Q: The target is a bacterial DUF2442 domain-containing protein.

Target sequence: MVTGTKQRIEKMKVKRYKIQHSIDEYTFPKEAYIHDVTFDEKYMHVELTDERVISIPLMWIPTLYNAPGENRRKFEISQDRRMIIWDPEKSGINDEINVVDYLGPTRADAETGSVVYTPYAAGKQVAEAKTKKKKN

Starting minibinder: SRPFSPEQLALIAELEAALERLRNSGSPRKQKLYGYVDESFQNTLAKYRAGRIVAESFRDFLKRRLERIAKA

Structure prediction before any mutation:
């Protein structure tokens, strides 16, 4: 309803807002490549080349959680810098971690290619009517 | 559990065949490699079936294991 008394200011008010910063002043994520990996007693900290740090609880990864701390540090970073790899003969750890799997729910990957993010997706009001159905 | 794509099925079959050749080799080094690769394959397969890793990661894992075996 945009008629009636709204005419008093309905169109003039629209142009009062100033954007504080242009989009060019923001930095957005790049592809995830590993720069460095460090550990403390609770977390594996994966530093990416775009300066993000992802802290992954060790208890999430039983092969690491159950290993001595010095053995966790016996990793290699893959040539394409996407994976952290442990050599079981050197470390006793037979596992590898692709950092993309720990970047959060940026996608349920293969089956859907999309993720429905219901609570605040409603603020965009693209899927308000679809919040009663969930898709992967 | 997720269905496998045709590409995934092909890579899995290729890896299983390569693992069988390692297991049947007379080389102690290759039989040790079999043990490590098979263990990691089963663990990663379980993660993929449970929806815990993305298809790209699973495919890259399969290809890297095949490359590791080819260098053995």
């Amino acid at each position: 309803m945009v008629t009636g008394t709204k005419q008093r200011i309905e169109k003039m008010k629209v142009k009062r807002y100033k954007i504080q910063h242009s989009i060019d002043e923001y930095t957005f994520p790049k592809e995830a490549y590993i720069h460095d990996v460090t550990f403390d007693e609770k977390y594996m900290h994966v530093e990416l080349t775009d300066e993000r740090v992802i802290s992954i609880p060790l208890m999430w990864i039983p092969t690491l959680y159950n290993a001595p701390g010095e053995n966790r540090r016996k990793f290699e970073i893959s040539q394409d810098r996407r994976m952290i790899i442990w050599d079981p003969e050197k470390s006793g750890i037979n596992d590898e971690i692709n950092v993309v799997d720990y970047l959060g729910p940026t996608r349920a990957d293969a089956e859907t290619g999309s993720v429905v993010y219901t609570p605040y997706a409603a603020g965009k009001q693209v899927a308000e009517a679809k919040t009663k159905k969930k898709k992967n | 559990s997720r269905p496998f794509s045709p590409e995934q099925l092909a890579l899995i079959a290729e890896l299983e065949a390569a693992l069988e050749r390692l297991r049947n080799s007379g080389s102690p080094r290759k039989q040790k490699l079999y043990g490590y690769v098979d263990e990691s394959f089963q663990n990663t397969l379980a993660k993929y079936r449970a929806g815990r890793i993305v298809a790209e990661s699973f495919r890259d894992f399969l290809k890297r294991r095949l490359e590791r075996i080819a260098k053995a």

A: Every structure and outcome here is a computer prediction, with no lab measurement behind it.

Q: Binder Lys47 forms a salt bridge with target Asp95, while binder Arg64 pairs with target Asp80 and rests against Met83. Does K47E/R64M favour or disfavour binding?

A: It strongly disfavours predicted binding, leaving no reliable pose. Placing glutamate opposite Asp95 could cause repulsion, but the two mutations are not separated here.

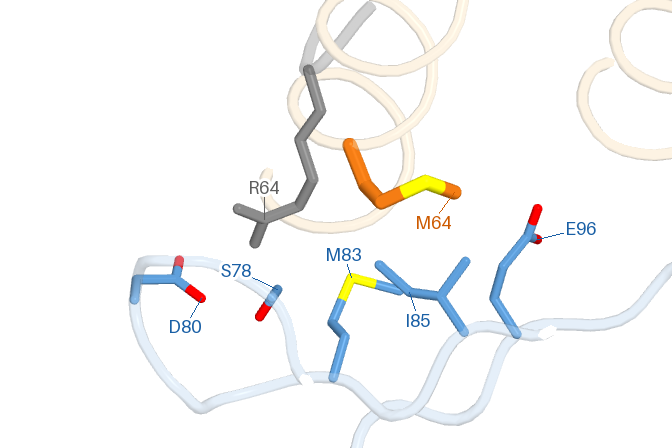
R64M near target Asp80, Met83, Ile85 and Glu96, with the old side chain gray, the new one orange and target residues blue. Throughout, dashed lines are the polar contacts of just the one model drawn; a bond that most other predictions lack is treated as absent in the text.

Q: Phe61 lies against target Glu96. Is the F61Q variant a stronger or weaker binder than the parent, our best design so far?

A: Neither; it is predicted to be on par, so the parent stays. Glutamine only grazes the target, but the pose shifts and binder Arg64 gains packing, perhaps compensating.

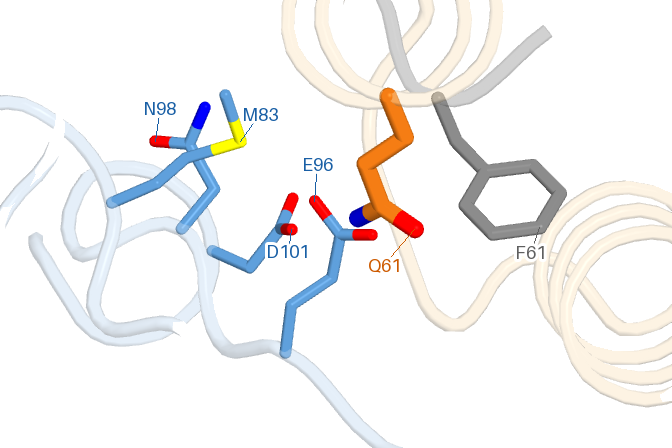
F61Q near target Met83, Glu96, Asn98 and Asp101.

Q: In a binder loop, Val54 hydrogen-bonds through its backbone to target Asp101. Would binding be better or worse after V54T?

A: Neither, it should be similar in the model. Threonine is about valine's size and keeps the backbone bond.

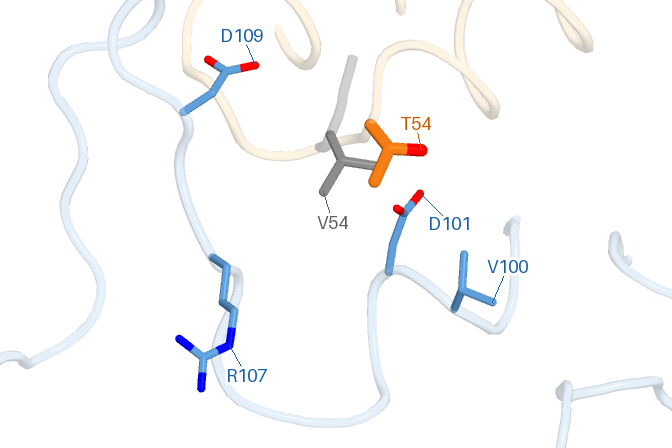
V54T near target Val100, Asp101, Arg107 and Asp109.

Q: Glu39 hydrogen-bonds to target Asn94, and Ile53 packs against target Asp101. Which better describes E39D/I53A, a stronger binder or a weaker one?

A: A weaker one, as predicted. Both shorter side chains hardly reach their partners, and either loss could be responsible.

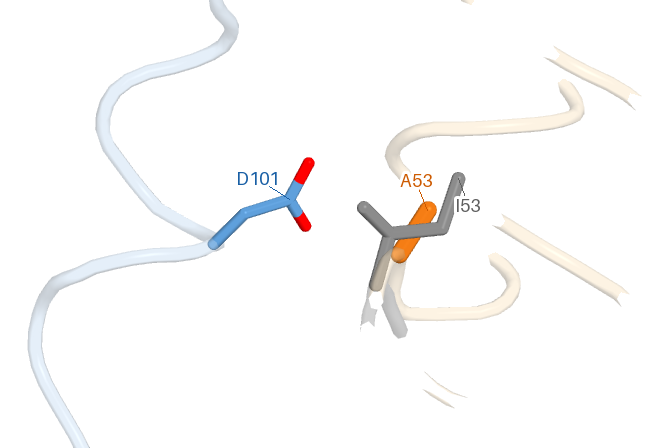
I53A beside target Asp101.

Q: Tyr36, in the second helix, covers target Pro88, Glu89 and Asn94, with a backbone hydrogen bond to Asn94. Does Y36T favour binding?

A: It disfavours predicted binding. Threonine keeps Pro88 and the backbone bond but loses the other packing, and the pose moves. The ring's breadth probably matters.

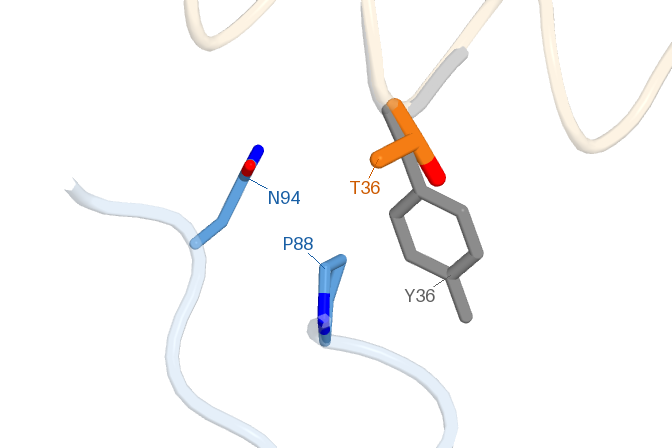
Y36T near target Pro88 and Asn94, with the old binder laid onto the new pose.

Q: Arg65, in the third helix, makes a salt bridge with target Glu96. Is R65K stronger or weaker than the parent?

A: Stronger, by prediction, and it becomes the parent. Lysine keeps the bridge while some contacts elsewhere disappear, so the contacts do not explain the gain.

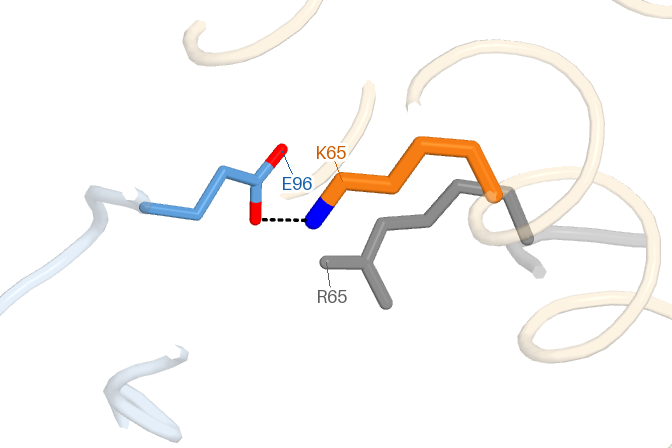
R65K beside target Glu96.

Q: Gly51 has no steady target contact, and Val54 has its backbone bond to target Asp101. Would binding be better or worse after G51Y/V54R?

A: Better in the model, and both mutations carry forward. Tyr51 lies against target Arg107 and Glu111, while Arg54 keeps the bond and adds packing on target Val100. In the shifted pose, binder Arg52 also reaches target Thr106. The broader loop contact probably helps, though neither mutation can take sole credit.

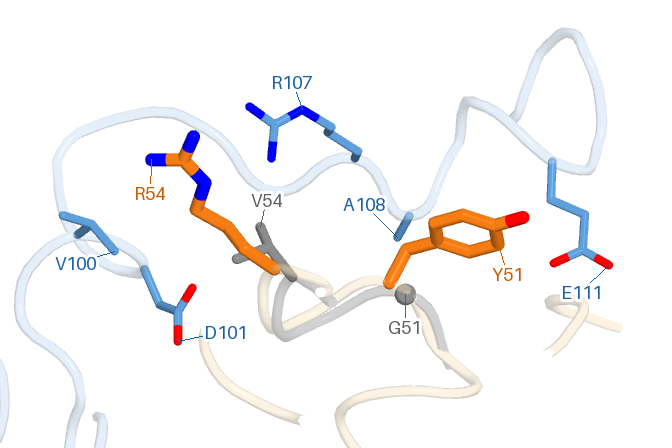
G51Y/V54R near target Val100, Asp101, Arg107, Ala108 and Glu111.

Q: Arg54 now engages target Val100 and Asp101. Which describes R54S, a stronger binder or a weaker one?

A: A far weaker one, computationally. Serine adds a hydrogen bond to Asp101, but the Val100 packing goes, and binder Arg52 leaves target Thr106. Arginine's reach and charge together may hold this loop in place.

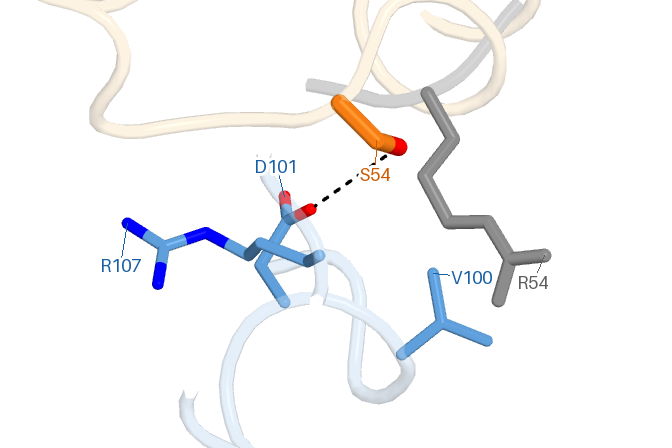
R54S near target Val100, Asp101 and Arg107.

Q: Tyr36 rests on target Pro88 and Glu89, while Ser40 only brushes target Asn94 and Glu96. Does Y36Q/S40N favour or disfavour binding?

A: It disfavours it in the prediction. Gln36 trades packing on Glu89 for a hydrogen bond, and Asn40 remains marginal. Losing the ring would fit Y36T, but Asn40 may contribute.

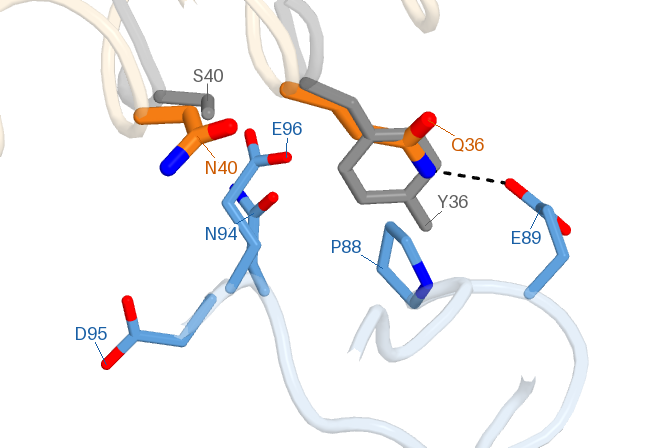
Y36Q/S40N near target Pro88, Glu89, Asn94, Asp95 and Glu96.

Q: Binder Ser1 makes no lasting target contact. Is S1D stronger or weaker than the parent?

A: Weaker, the model says. Aspartate makes none either; the pose shifts, but no direct contact explains the loss.

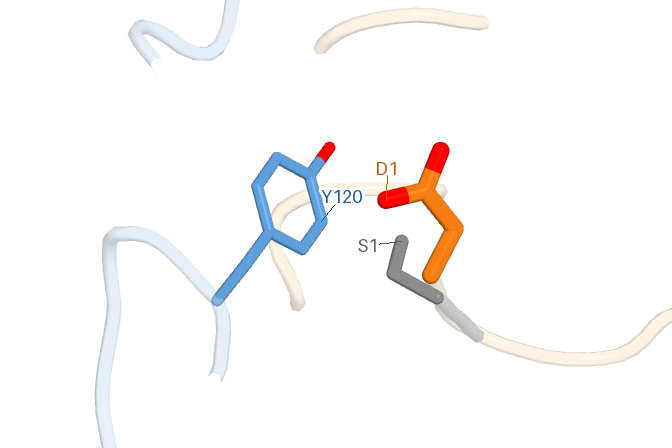
S1D near target Tyr120, with the old binder laid onto the new pose.

Q: Arg49, in the second helix, also lacks a steady partner on the target. Would binding be better or worse after R49A?

A: Worse, apparently, in the prediction. Alanine gains no contact and the pose moves. Removing positive charge near an acidic site might matter, but that is speculation.

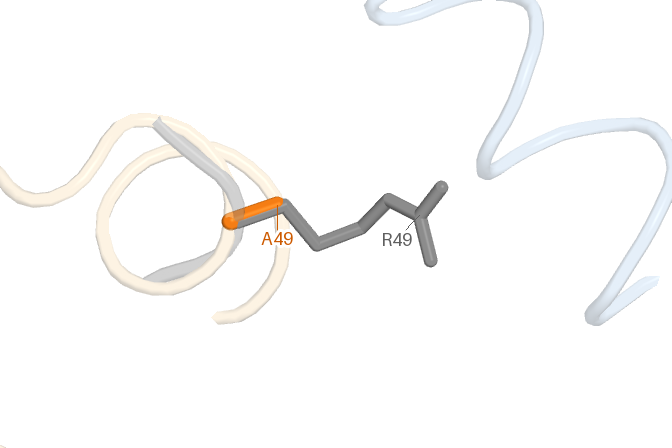
R49A, with the old binder laid onto the new pose and no target residue close enough to draw.

Q: Ile53 packs against target Asp101, and Glu56 pairs with target Arg82. Which describes I53L/E56Q, stronger or weaker?

A: A weaker predicted binder. Leucine scarcely meets Asp101, and neutral glutamine gives up the salt bridge. Either could account for it.

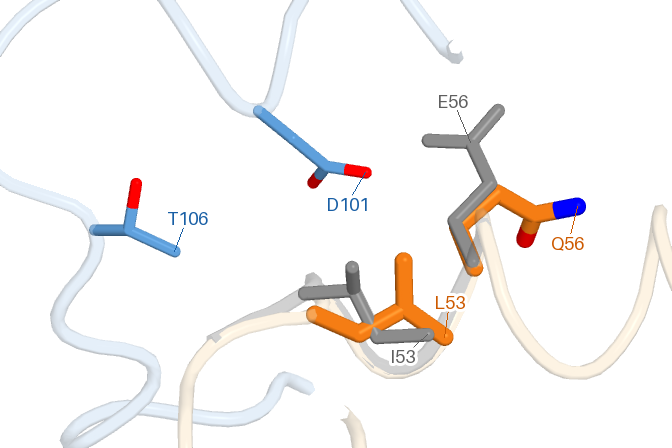
I53L/E56Q near target Asp101 and Thr106, with the old binder laid onto the new pose.

Q: Does I53V alone, at that same contact with target Asp101, favour or disfavour binding?

A: It disfavours modelled binding. Valine only skims Asp101, and binder Tyr51 and Arg52 lose target Arg107 and Thr106, respectively. Isoleucine's exact shape seems to seat the loop.

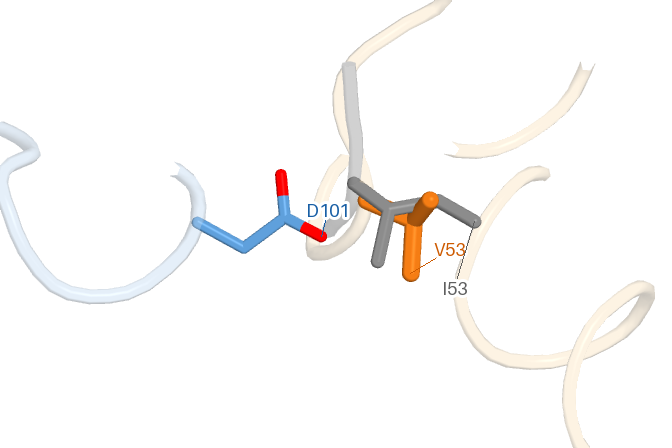
I53V beside target Asp101.

Q: In the current parent, Arg64 touches target Ile85 and forms a salt bridge with Glu96. Is R64Y stronger or weaker?

A: Stronger, as computed, making it the new parent. Tyrosine covers target Met83 and Ile85, a hydrophobic strand surface that probably suits it better than a charged group. Binder Asp60 also gains bonds to target Arg82 and Asn98.

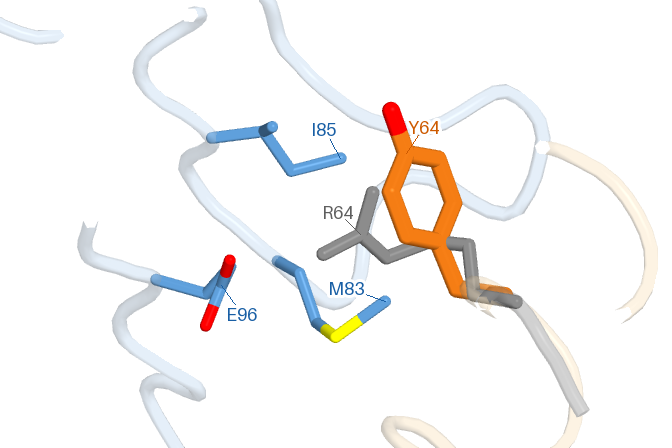
R64Y near target Met83, Ile85 and Glu96.

Q: With Tyr64 on target Met83 and Ile85, would binding be better or worse after Y64M?

A: Neither; predicted binding is similar, and tyrosine stays. Methionine covers both residues plus target Glu96, so a ring seems unnecessary. This casts suspicion on K47E in the first variant, although that parent differed.

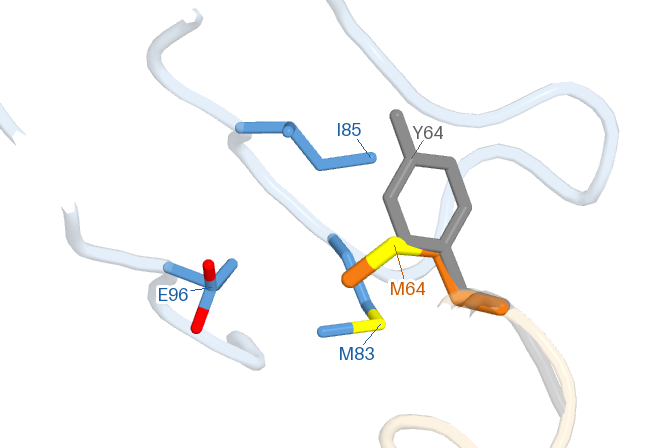
Y64M near target Met83, Ile85 and Glu96.

Q: Ser40 makes only glancing contact with target Asn94 and Glu96. Which describes S40F, a stronger binder or a weaker one?

A: Neither; it is modelled as equivalent and is not kept. Phenylalanine packs against target Asp95 and Glu96, but acidic neighbours may offer a hydrophobic ring little reward.

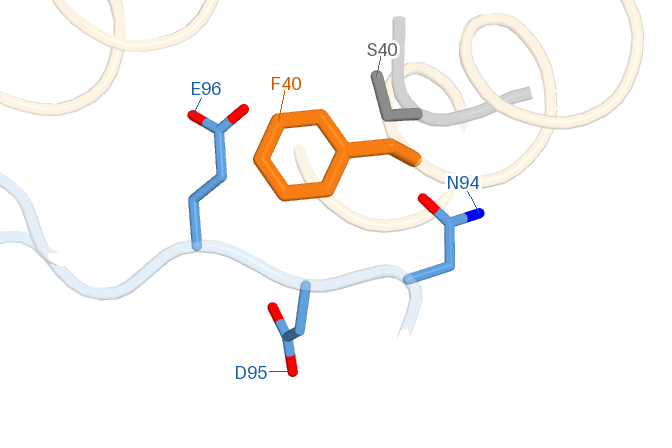
S40F near target Asn94, Asp95 and Glu96.

Q: Arg54 packs on target Val100 and hydrogen-bonds to its backbone, besides making its own backbone bond to Asp101. Does R54W favour binding?

A: It disfavours predicted binding. Tryptophan spreads over target Val100, Asp101, Arg107 and Ala108, but loses the hydrogen bond to Val100. Extra surface apparently cannot replace arginine's polar tip.

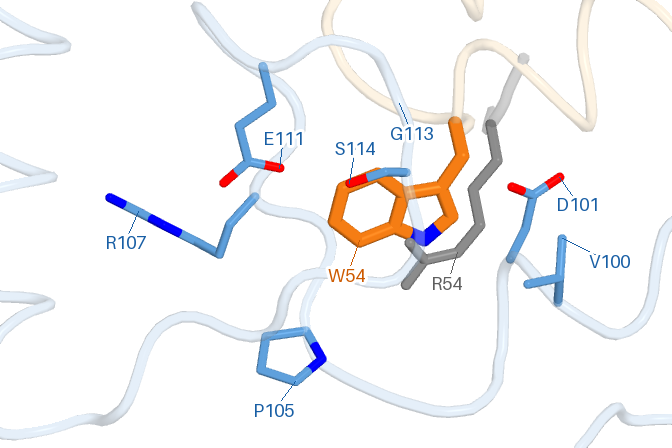
R54W near target Val100, Asp101, Pro105, Arg107 and Glu111.

Q: Is R54L, replacing the same arginine at target Val100 and Asp101, stronger or weaker than the parent?

A: Weaker, by prediction. Leucine packs against target Val100 and Arg107 but cannot donate a side-chain hydrogen bond. Taken with serine and tryptophan, this suggests the position needs both length and a charged donor.

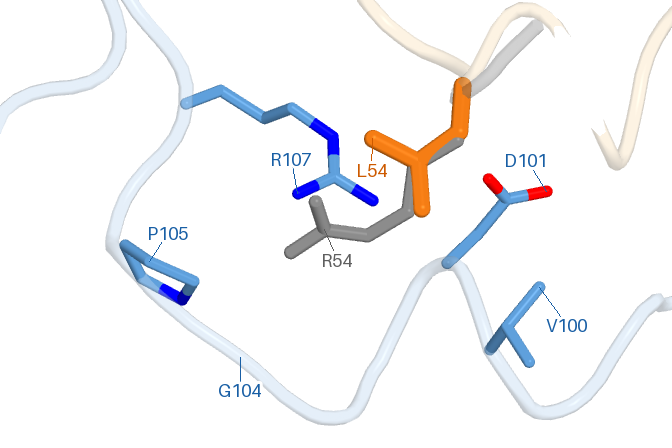
R54L near target Val100, Asp101, Pro105 and Arg107.

Q: Binder Arg2 has no steady contact in this parent. Asp60 pairs with target Arg82, hydrogen-bonds to Asn98 and touches Met83, though it sits near like-charged Asp80. Would binding be better or worse after R2T/D60S?

A: Worse in the model. Thr2 has no partner, and Ser60 keeps only Met83. The lost polar bonds are the likelier cause, though the mutations are not separated.

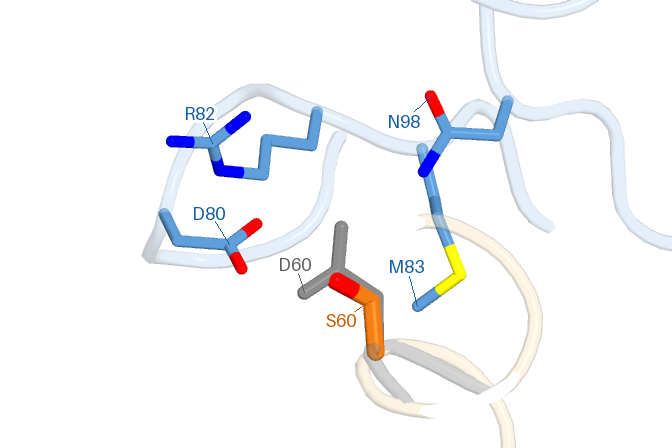
D60S near target Asp80, Arg82, Met83 and Asn98, with the old binder laid onto the new pose.

Q: Which design is best overall?

A: The one carrying G51Y/V54R/R64Y/K65 has Tyr51, Arg54, Tyr64 and, from R65K, Lys65. It is predicted to bind far better than the starting design, with a confidently modelled interface.

Final sequence: SRPFSPEQLALIAELEAALERLRNSGSPRKQKLYGYVDESFQNTLAKYRAYRIRAESFRDFLKYKLERIAKA

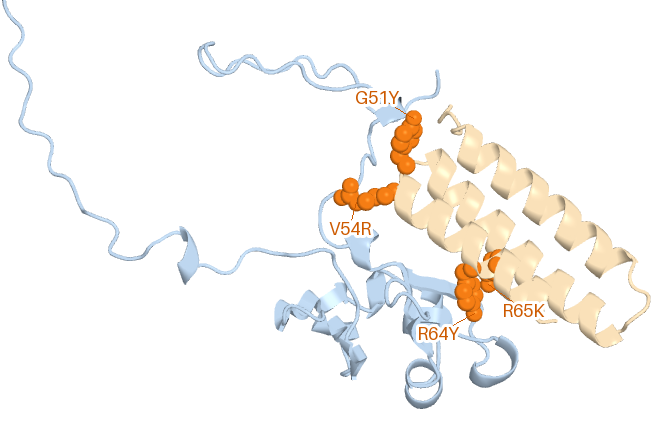
The final complex, with the target pale blue, the binder pale orange and side chains that differ from the start as orange spheres.

Q: What does this target want from a binder?

A: The predictions favour a loop with isoleucine at 53 against target Asp101 and arginine at 54 bonding to target Val100. Tyr51 accompanies them on target Arg107, though its own contribution is never isolated. They also favour a broad ring at 36 over target Pro88 and Glu89, and a sizeable uncharged side chain at 64, tyrosine or methionine, over target Met83 and Ile85.

Complementary charges surround these contacts. Binder Lys32, Lys47 and Lys65 face target Glu89, Asp95 and Glu96, respectively, while binder Glu56 and Asp60 face target Arg82. Among these, only lysine's advantage over arginine at 65 is shown by a single mutation.

The predictions argue against shrinking 36, reshaping 53, replacing Arg54 with small or hydrophobic residues and, less certainly, reversing or removing the paired charges. Positions 40 and 61 tolerate some change, whereas Ser1 and Arg49 appear to matter despite lacking steady contacts.